# A nanobody against a Roseobacteraceae proteinase

The starting design is a nanobody modelled against a predicted transglutaminase-like cysteine proteinase from Roseobacteraceae, and it sits on a mostly helical surface. All structures and effects on binding here come from computer prediction, not from measurement.

Target sequence: MKTLANMAGAISRSGWVGRISTSLIAGMSMTISVEVSQAGAFIPNQGRIAAPKAAATLCATYRWACAKSNRARSPELGKISAVNRKINRSTREISDDAQYRREDHWALPSRRGGDCEDFALLKKRELIGMGYAPDRLLLTTVLDRAGRPHAVLVARTENGDFVVDNLRDTIKPWNKTGYTFLRMQDPSAPHRWVSLNVKG

Starting nanobody: QVQLVESGGGLVQAGGSLRLSCAASGSISRSYSMGWYRQAPGKQRELVAAITVLGNTNYADSVKGRFTISRDNAKNTVYLQMNSLKPGDTAVYYCNLLELLRRPEKEYWGQGTQVTVSS

In silico complex, binder last:
């Protein structure tokens, strides 16, 4: 099944090809699919799912974290990287087995610091304060390379999804992390979540 | 209870400079971001510049290298230095303040100040 160059659904016209499978037995109106060269740049999703339990009060507590914005400025990698480094270095990580076992809970860090969810939320706040769209800064749950629960901020740029992570200062494309992506805020309605279930 | 008072707008010839000020008063938390937006007739309001409590700045591409945002936290005031002004910079400039801590979040807008750049 092939789609020609005009198969630009989610793809730009710049020579990308997408694949659209259409079967019309009587019509013979099949069009050759065109391959999409940037299809892997964004995390694919598998539809709406319930929010993680730890996020049950997120939107009630921090309405800005769940907003759609008509201030449609896309995040820029240089600014995201600077915010990531600044917050990683100035905010103390305190979630470990030696302290206490809490539900992973999305709250801004205290004076003592925060865990991975709290880092992601603080970074989202900072980037919103810089004028970036909240619906392009997506709170996301993952399993790390060791299969342990983790949380990150996904910055949806014009060129793909990038992971903003308290465990490292460098910004990685989602598909260069080795993480298993579980749930992410829905970019079309960030008070809701989408299932990912995909290895990056 | 936050009031934003803009000043510094006016008429200037192309190539000139203006400095906008926005003073915030009232019951403000210590954790807020401030910025400048502008709107020309028939166009949507757009971000010009923002500065966060952590000092991170952001600029629209059309003003990078010409405009500089800064803040004086002791006076709760943000400034926009506008150099090398162009007729396309003509707009109403609005000050914005965001307190993004916990519910209810608070966003405030000034009444706007006109900037007109003549050829």

Numbering is sequential along each chain, not by an antibody scheme. The binder's CDR2 loop lies against target Glu126, Gly129 and Met130, reaching Lys79, Lys86 and Tyr132. CDR3 covers the target's Ala60 to Trp64 stretch, along with Arg125 and Ile128, and binder Glu107 forms a salt bridge with target Arg71. Each candidate adds one mutation to the working design, the best so far.

## 1. p.Leu54Asn

Problem: Binder Leu54, in CDR2, packs against target Ile87 and Glu126 and makes a backbone hydrogen bond to Lys86. True or false: p.Leu54Asn strengthens predicted binding.

Solution: False; predicted binding gets far weaker, and no reliable pose emerges. A polar amide probably cannot replace leucine's nonpolar packing.

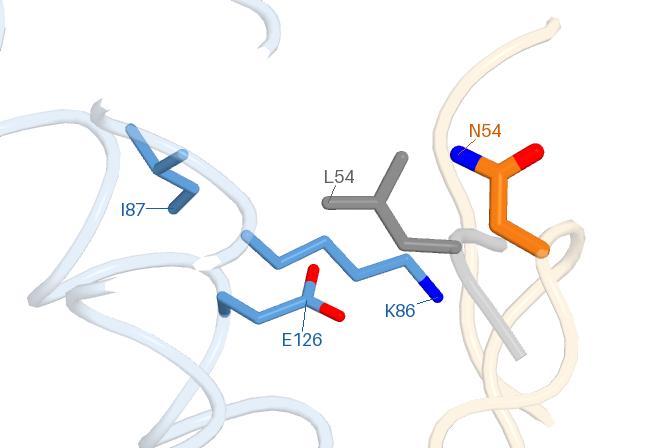
Binder p.Leu54Asn is laid onto the earlier pose near target Lys86, Ile87 and Glu126, with the old side chain gray, the new one orange and target residues blue. Each close-up shows one of several predicted models, with close polar atoms joined by dashes; a bond that most other predictions lack is treated as absent in the text.

## 2. p.Ser33Arg

Problem: Binder Ser33, in CDR1, rests against target Gly129. Should p.Ser33Arg go into an affinity-maturation round?

Solution: No; it seems to undermine predicted binding severely, leaving the placement uncertain. Glycine lets a partner approach the helix closely, so arginine may have no room.

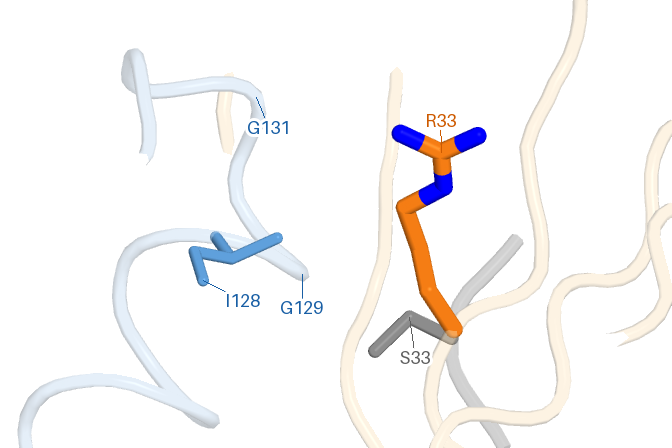
Binder p.Ser33Arg is shown with target Ile128, Gly129 and Gly131.

## 3. p.Thr57Met

Problem: Binder Thr57, in CDR2, hydrogen-bonds through its backbone to target Lys79. Which word fits the predicted binding of p.Thr57Met, stronger or weaker?

Solution: Weaker. The backbone bond survives and binder Val53 and Leu54 gain contacts, while Leu100 loses target Ile128. These mixed changes do not clearly explain the decline, though branched threonine may support the loop's shape better.

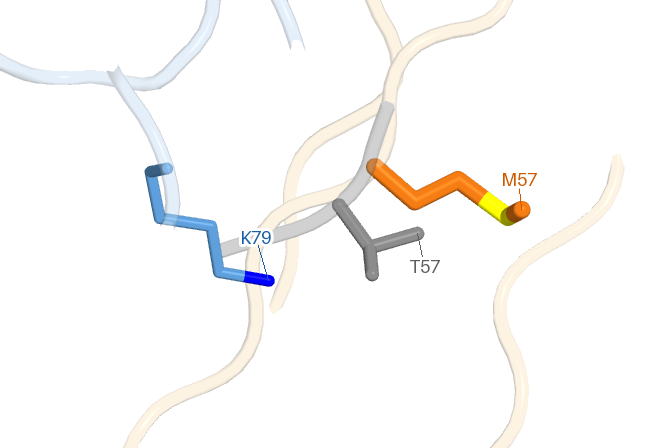
Binder p.Thr57Met is shown with target Lys79.

## 4. p.Arg103Gln

Problem: Binder Arg103, in CDR3, packs on target Ala60, Thr61 and the like-charged Arg63, and hydrogen-bonds to the backbones of the first two. Imagine a version differing only by p.Arg103Gln. How would its affinity compare?

Solution: Predicted affinity is lower than the working design's. Glutamine only grazes Thr61 and Arg63, and both hydrogen bonds disappear. The lost contact apparently outweighs any relief from charge repulsion.

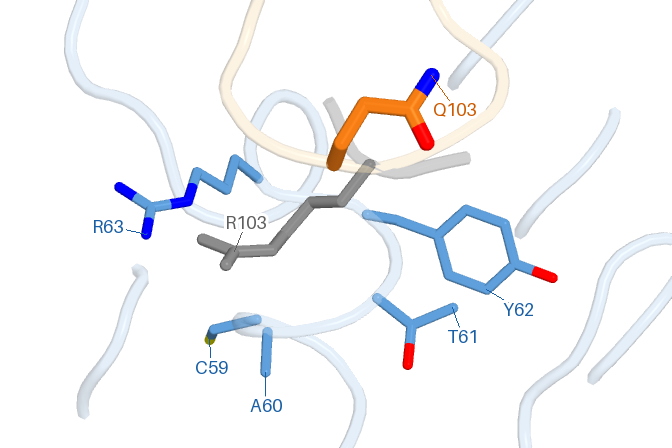
Binder p.Arg103Gln is shown with target Cys59 through Arg63.

## 5. p.Glu99Ser

Problem: Binder Glu99, in CDR3, has no persistent contact with the target. Does p.Glu99Ser leave predicted binding better or worse?

Solution: Far worse. Serine makes no lasting contact either, but the pose shifts. Despite some gains elsewhere, binder Leu100 loses its packing on target Trp64 and Arg125, and binder Arg102 approaches the like-charged target Arg63. Glu99 may help hold CDR3 in shape.

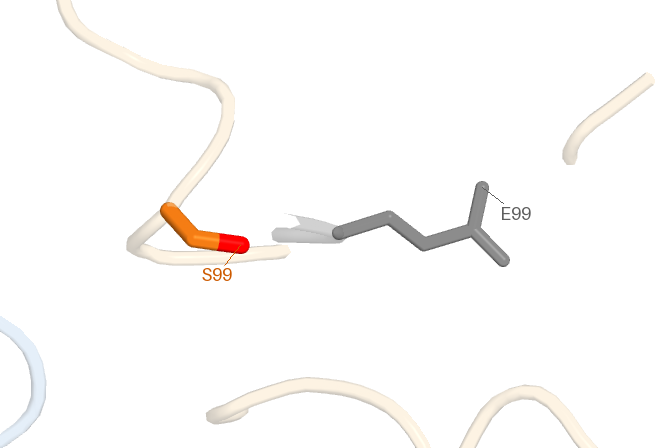
Binder p.Glu99Ser is shown with the old binder laid onto the new pose and no target residue close enough to draw.

## 6. p.Leu100Ile

Problem: Binder Leu100, in CDR3, nestles against target Trp64, Arg125 and Ile128, with a backbone hydrogen bond to Arg125. Would p.Leu100Ile make the binder better?

Solution: Probably not; it looks far worse in prediction, with no dependable pose. Isoleucine is equally large but branches nearer the backbone, which suggests that this site selects for shape as well as hydrophobicity.

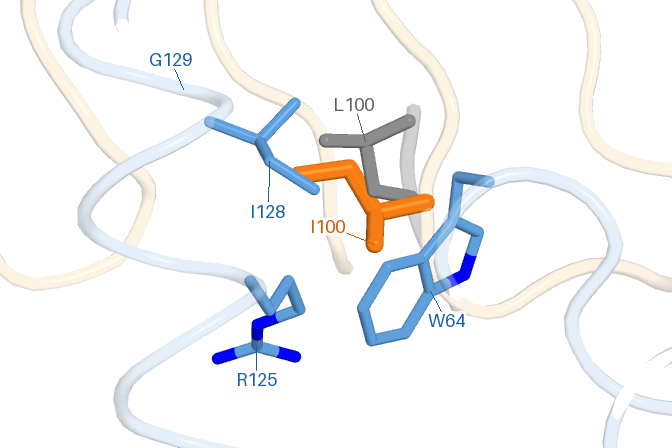
Binder p.Leu100Ile is shown with target Trp64, Arg125, Ile128 and Gly129.

## 7. p.Leu98Tyr

Problem: Binder Leu98, in CDR3, only brushes target Arg71, Ile128 and Gly129. True or false: p.Leu98Tyr strengthens predicted binding.

Solution: False; predicted binding gets much weaker. Yet tyrosine packs on Arg71 and Ile128, and binder Glu105 gains packing and a hydrogen bond with target Trp64. The contacts do not explain the loss, and more contact need not mean a better fit.

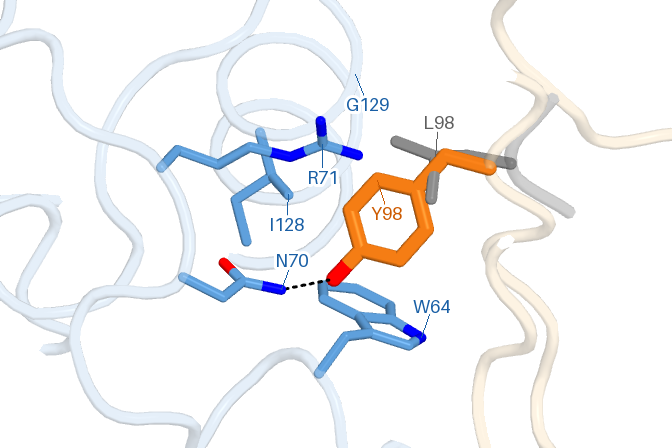
Binder p.Leu98Tyr is shown with target Trp64, Asn70, Arg71, Ile128 and Gly129.

## 8. p.Arg103Val

Problem: Binder Arg103 lies along target Ala60, Thr61 and Arg63, bonding to the backbones of Ala60 and Thr61. Should p.Arg103Val go into an affinity-maturation round?

Solution: It is optional; predicted binding seems unaffected, and the working design keeps arginine. Valine loses Ala60 but, unlike glutamine, retains the Thr61 backbone bond and the packing on Thr61 and Arg63. Staying close to this stretch seems to matter more than carrying a charge.

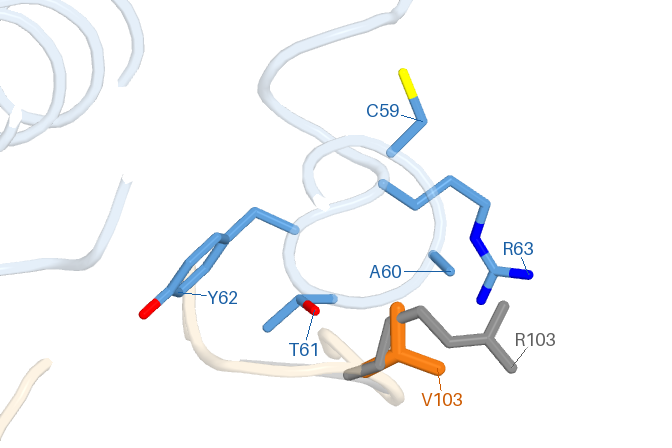
Binder p.Arg103Val is shown with target Cys59 through Arg63.

## 9. p.Leu54Tyr

Problem: Binder Leu54 sits against target Ile87 and Glu126, its backbone bonded to Lys86. Is the predicted binding of p.Leu54Tyr stronger or weaker?

Solution: Much weaker, and the complex has no trustworthy pose. With both a small amide and a large ring faring badly, the site appears to prefer a medium-sized aliphatic side chain.

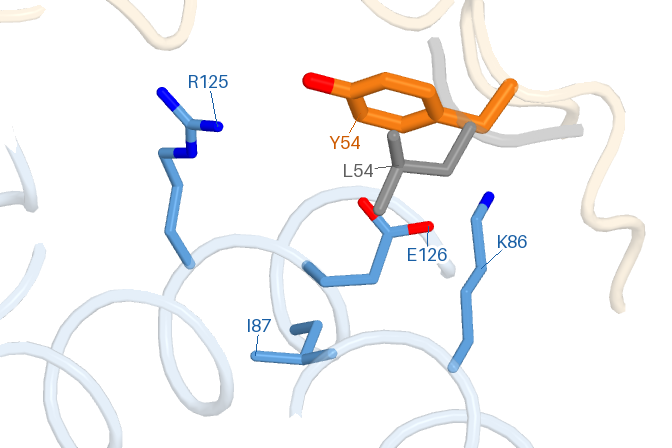
Binder p.Leu54Tyr is shown with target Lys86, Ile87, Arg125 and Glu126.

## 10. p.Leu101Ile

Problem: Binder Leu101, in CDR3, lightly touches target Tyr62, Trp64 and Arg125. How would the affinity of a version differing only by p.Leu101Ile compare?

Solution: Predicted affinity is roughly unchanged, so leucine stays. Isoleucine makes a backbone hydrogen bond to Trp64, and binder Glu105 gains packing there. This position is probably less confined than its neighbor Leu100.

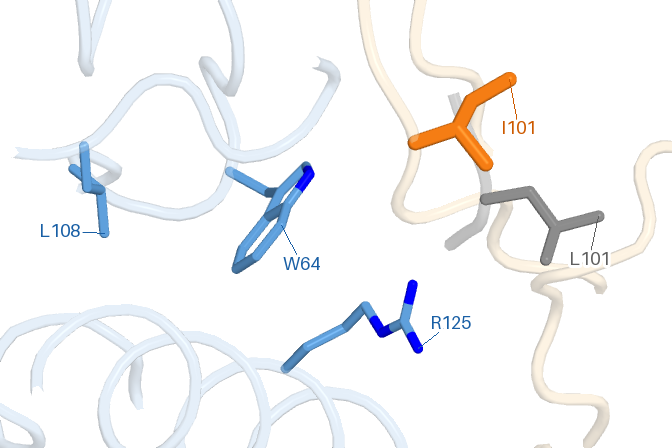
Binder p.Leu101Ile is shown with target Trp64, Leu108 and Arg125.

## 11. p.Leu98Ile

Problem: Binder Leu98 makes only glancing contact with target Arg71, Ile128 and Gly129. Does p.Leu98Ile leave predicted binding better or worse?

Solution: Far worse. Isoleucine keeps no steady contact, and binder Leu100 loses target Ile128. Since tyrosine also fares badly while adding contacts, leucine's shape may matter mainly for organizing CDR3.

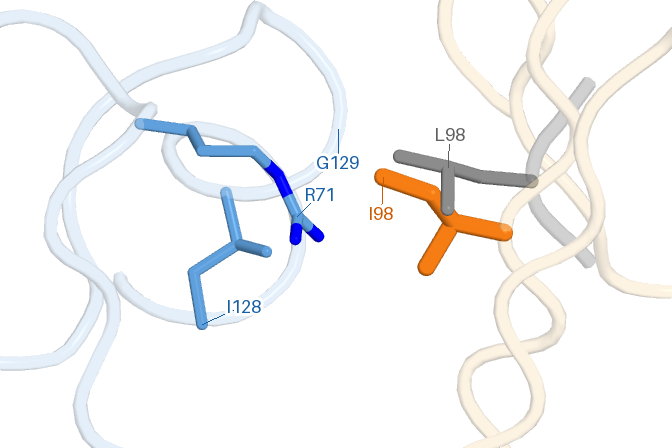
Binder p.Leu98Ile is shown with target Arg71, Ile128 and Gly129.

## 12. p.Thr52Ser

Problem: Binder Thr52, in CDR2, hydrogen-bonds to target Glu126 and packs on Glu126, Gly129 and Met130. Would p.Thr52Ser make the binder better?

Solution: Probably, yes; predicted binding improves, and this candidate becomes the working design. Serine keeps the Glu126 bond but gives up Met130. Binder Val53 now packs on target Arg125, the Leu54 backbone bonds to Glu126, and Asn56 bonds to Lys86. Binder Leu54 loses target Ile87, and Arg103 loses its backbone bond to Thr61. Removing a methyl group may let CDR2 settle more comfortably on the helix.

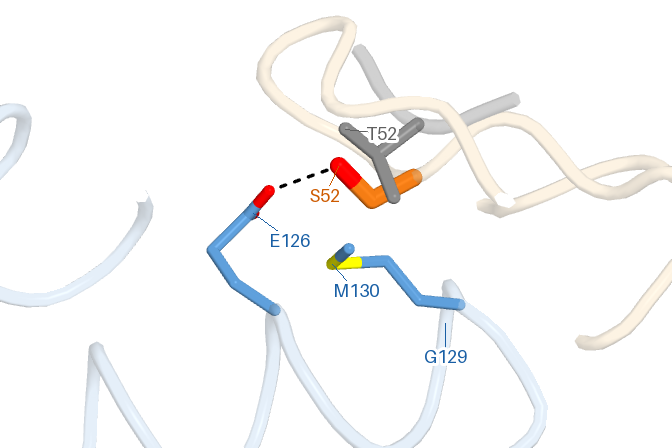
Binder p.Thr52Ser is shown with target Glu126, Gly129 and Met130.

## 13. p.Ser33Asn

Problem: Binder Ser33 packs against target Gly129. True or false: p.Ser33Asn strengthens predicted binding.

Solution: False; predicted binding gets far weaker, with no convincing pose. Asparagine is neutral and much shorter than arginine, so even modest extra bulk seems too much here.

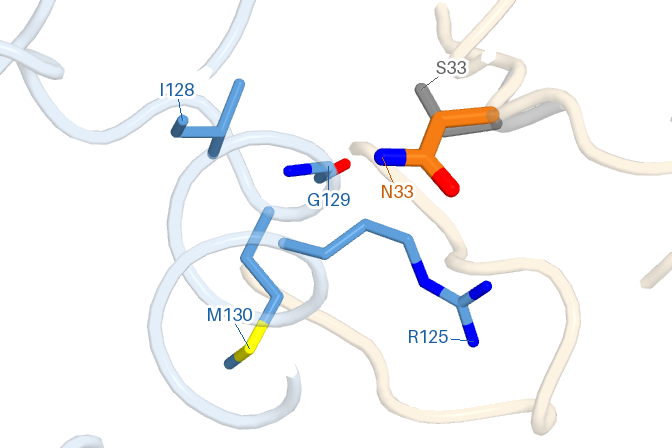
Binder p.Ser33Asn is laid onto the earlier pose near target Arg125, Ile128, Gly129 and Met130.

## 14. p.Ser31Asn

Problem: Binder Ser31, in CDR1, just reaches target Arg125. Should p.Ser31Asn go into an affinity-maturation round?

Solution: It is optional; predicted binding is about equal, and serine is retained. Asparagine touches Arg125 just as lightly, while contacts elsewhere come and go. This peripheral position probably has room to spare.

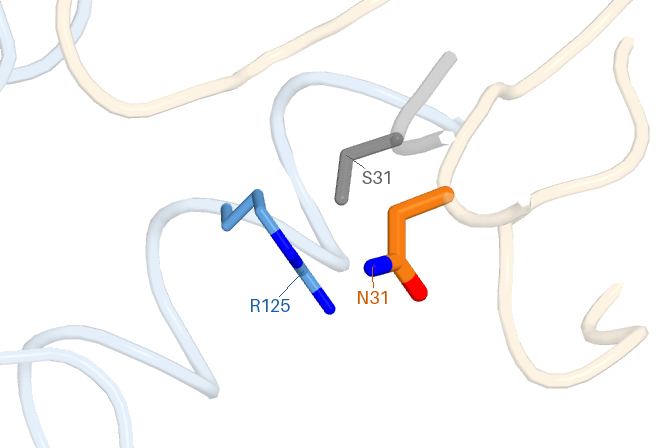
Binder p.Ser31Asn is shown with target Arg125.

## 15. p.Asn56Phe

Problem: Binder Asn56, in CDR2, hydrogen-bonds to target Lys86 and Glu126 and packs on Met130. Is the predicted binding of p.Asn56Phe stronger or weaker?

Solution: Stronger, and the mutation joins p.Thr52Ser in the working design. The ring packs on target Val83, Lys86, Glu126 and Met130. Asparagine's hydrogen bonds go, as does the backbone bond from binder Leu54 to Lys86. Covering valine, methionine and the carbon stems of the charged residues likely repays those losses.

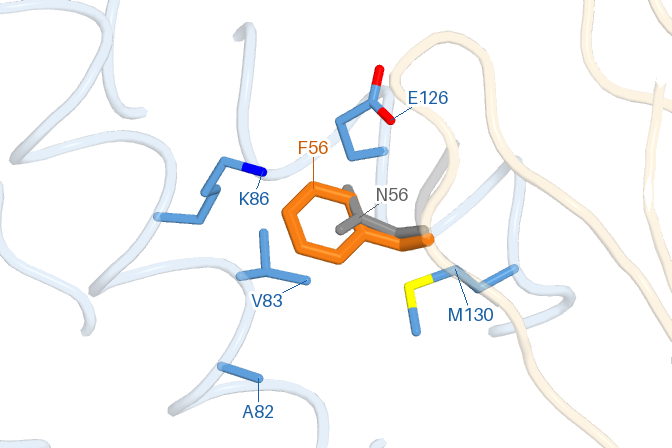
Binder p.Asn56Phe is shown with target Ala82, Val83, Lys86, Glu126 and Met130.

## 16. p.Leu101Trp

Problem: In the current working design, binder Leu101 makes a backbone hydrogen bond to target Trp64. How would the affinity of a version differing only by p.Leu101Trp compare?

Solution: Predicted affinity is higher, so the mutation is kept. Tryptophan makes the same backbone bond and no new steady contact, leaving the gain unexplained. Together with the isoleucine result, this suggests a position that accepts varied hydrophobic shapes.

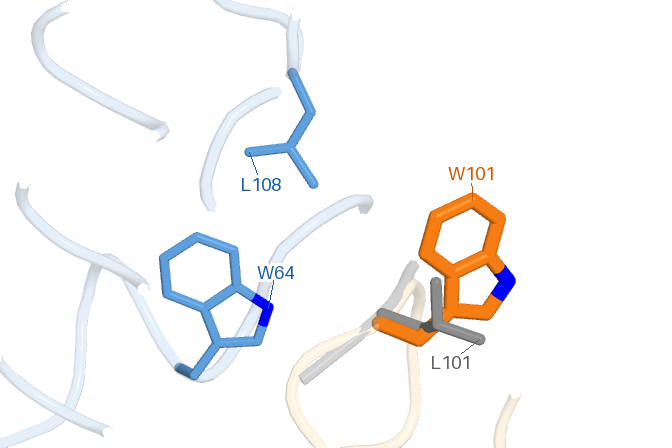
Binder p.Leu101Trp is shown with target Trp64 and Leu108.

## The resulting design

The best design overall carries p.Thr52Ser, p.Asn56Phe and p.Leu101Trp. Its predicted binding is far better than the starting design's, and its interface is modelled with confidence.

Final nanobody: QVQLVESGGGLVQAGGSLRLSCAASGSISRSYSMGWYRQAPGKQRELVAAISVLGFTNYADSVKGRFTISRDNAKNTVYLQMNSLKPGDTAVYYCNLLELWRRPEKEYWGQGTQVTVSS

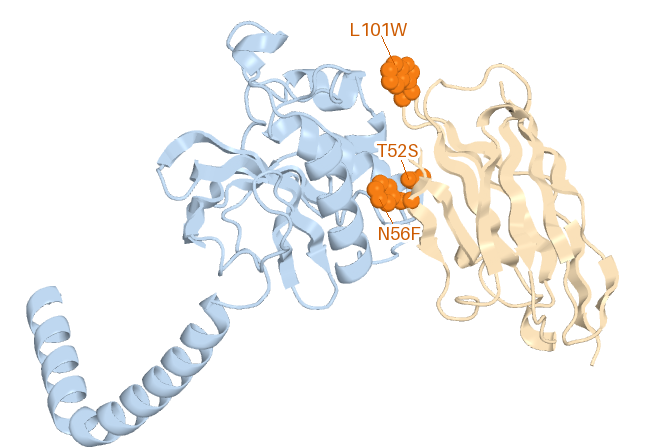
The final complex shows the target in pale blue, the binder in pale orange and the side chains that differ from the start as orange spheres.

## What this target wants

Against the target helix bearing Glu126, Gly129 and Met130, the predictions favor small residues: serine at binder position 33, and serine at 52, whose hydroxyl bonds to Glu126. Beside them, they favor leucine at 54 and phenylalanine at 56, which covers target Val83 and Met130. Binder Thr57 and Asn58 extend the interface with hydrogen bonds to target Lys79, Met130 and Tyr132.

In CDR3, they favor keeping Leu100 against target Trp64 and Arg125, along with Leu98 and Glu99, which probably support the loop. Tryptophan does best among the residues tried at 101, and either arginine or valine serves at 103. Binder Glu107 retains its salt bridge to target Arg71, though it is never varied.

The predictions argue against extra bulk at binder position 33, asparagine or tyrosine at 54, methionine at 57 and glutamine at 103. They also disfavor tyrosine at 98, serine at 99, and even the seemingly conservative isoleucine at 98 or 100.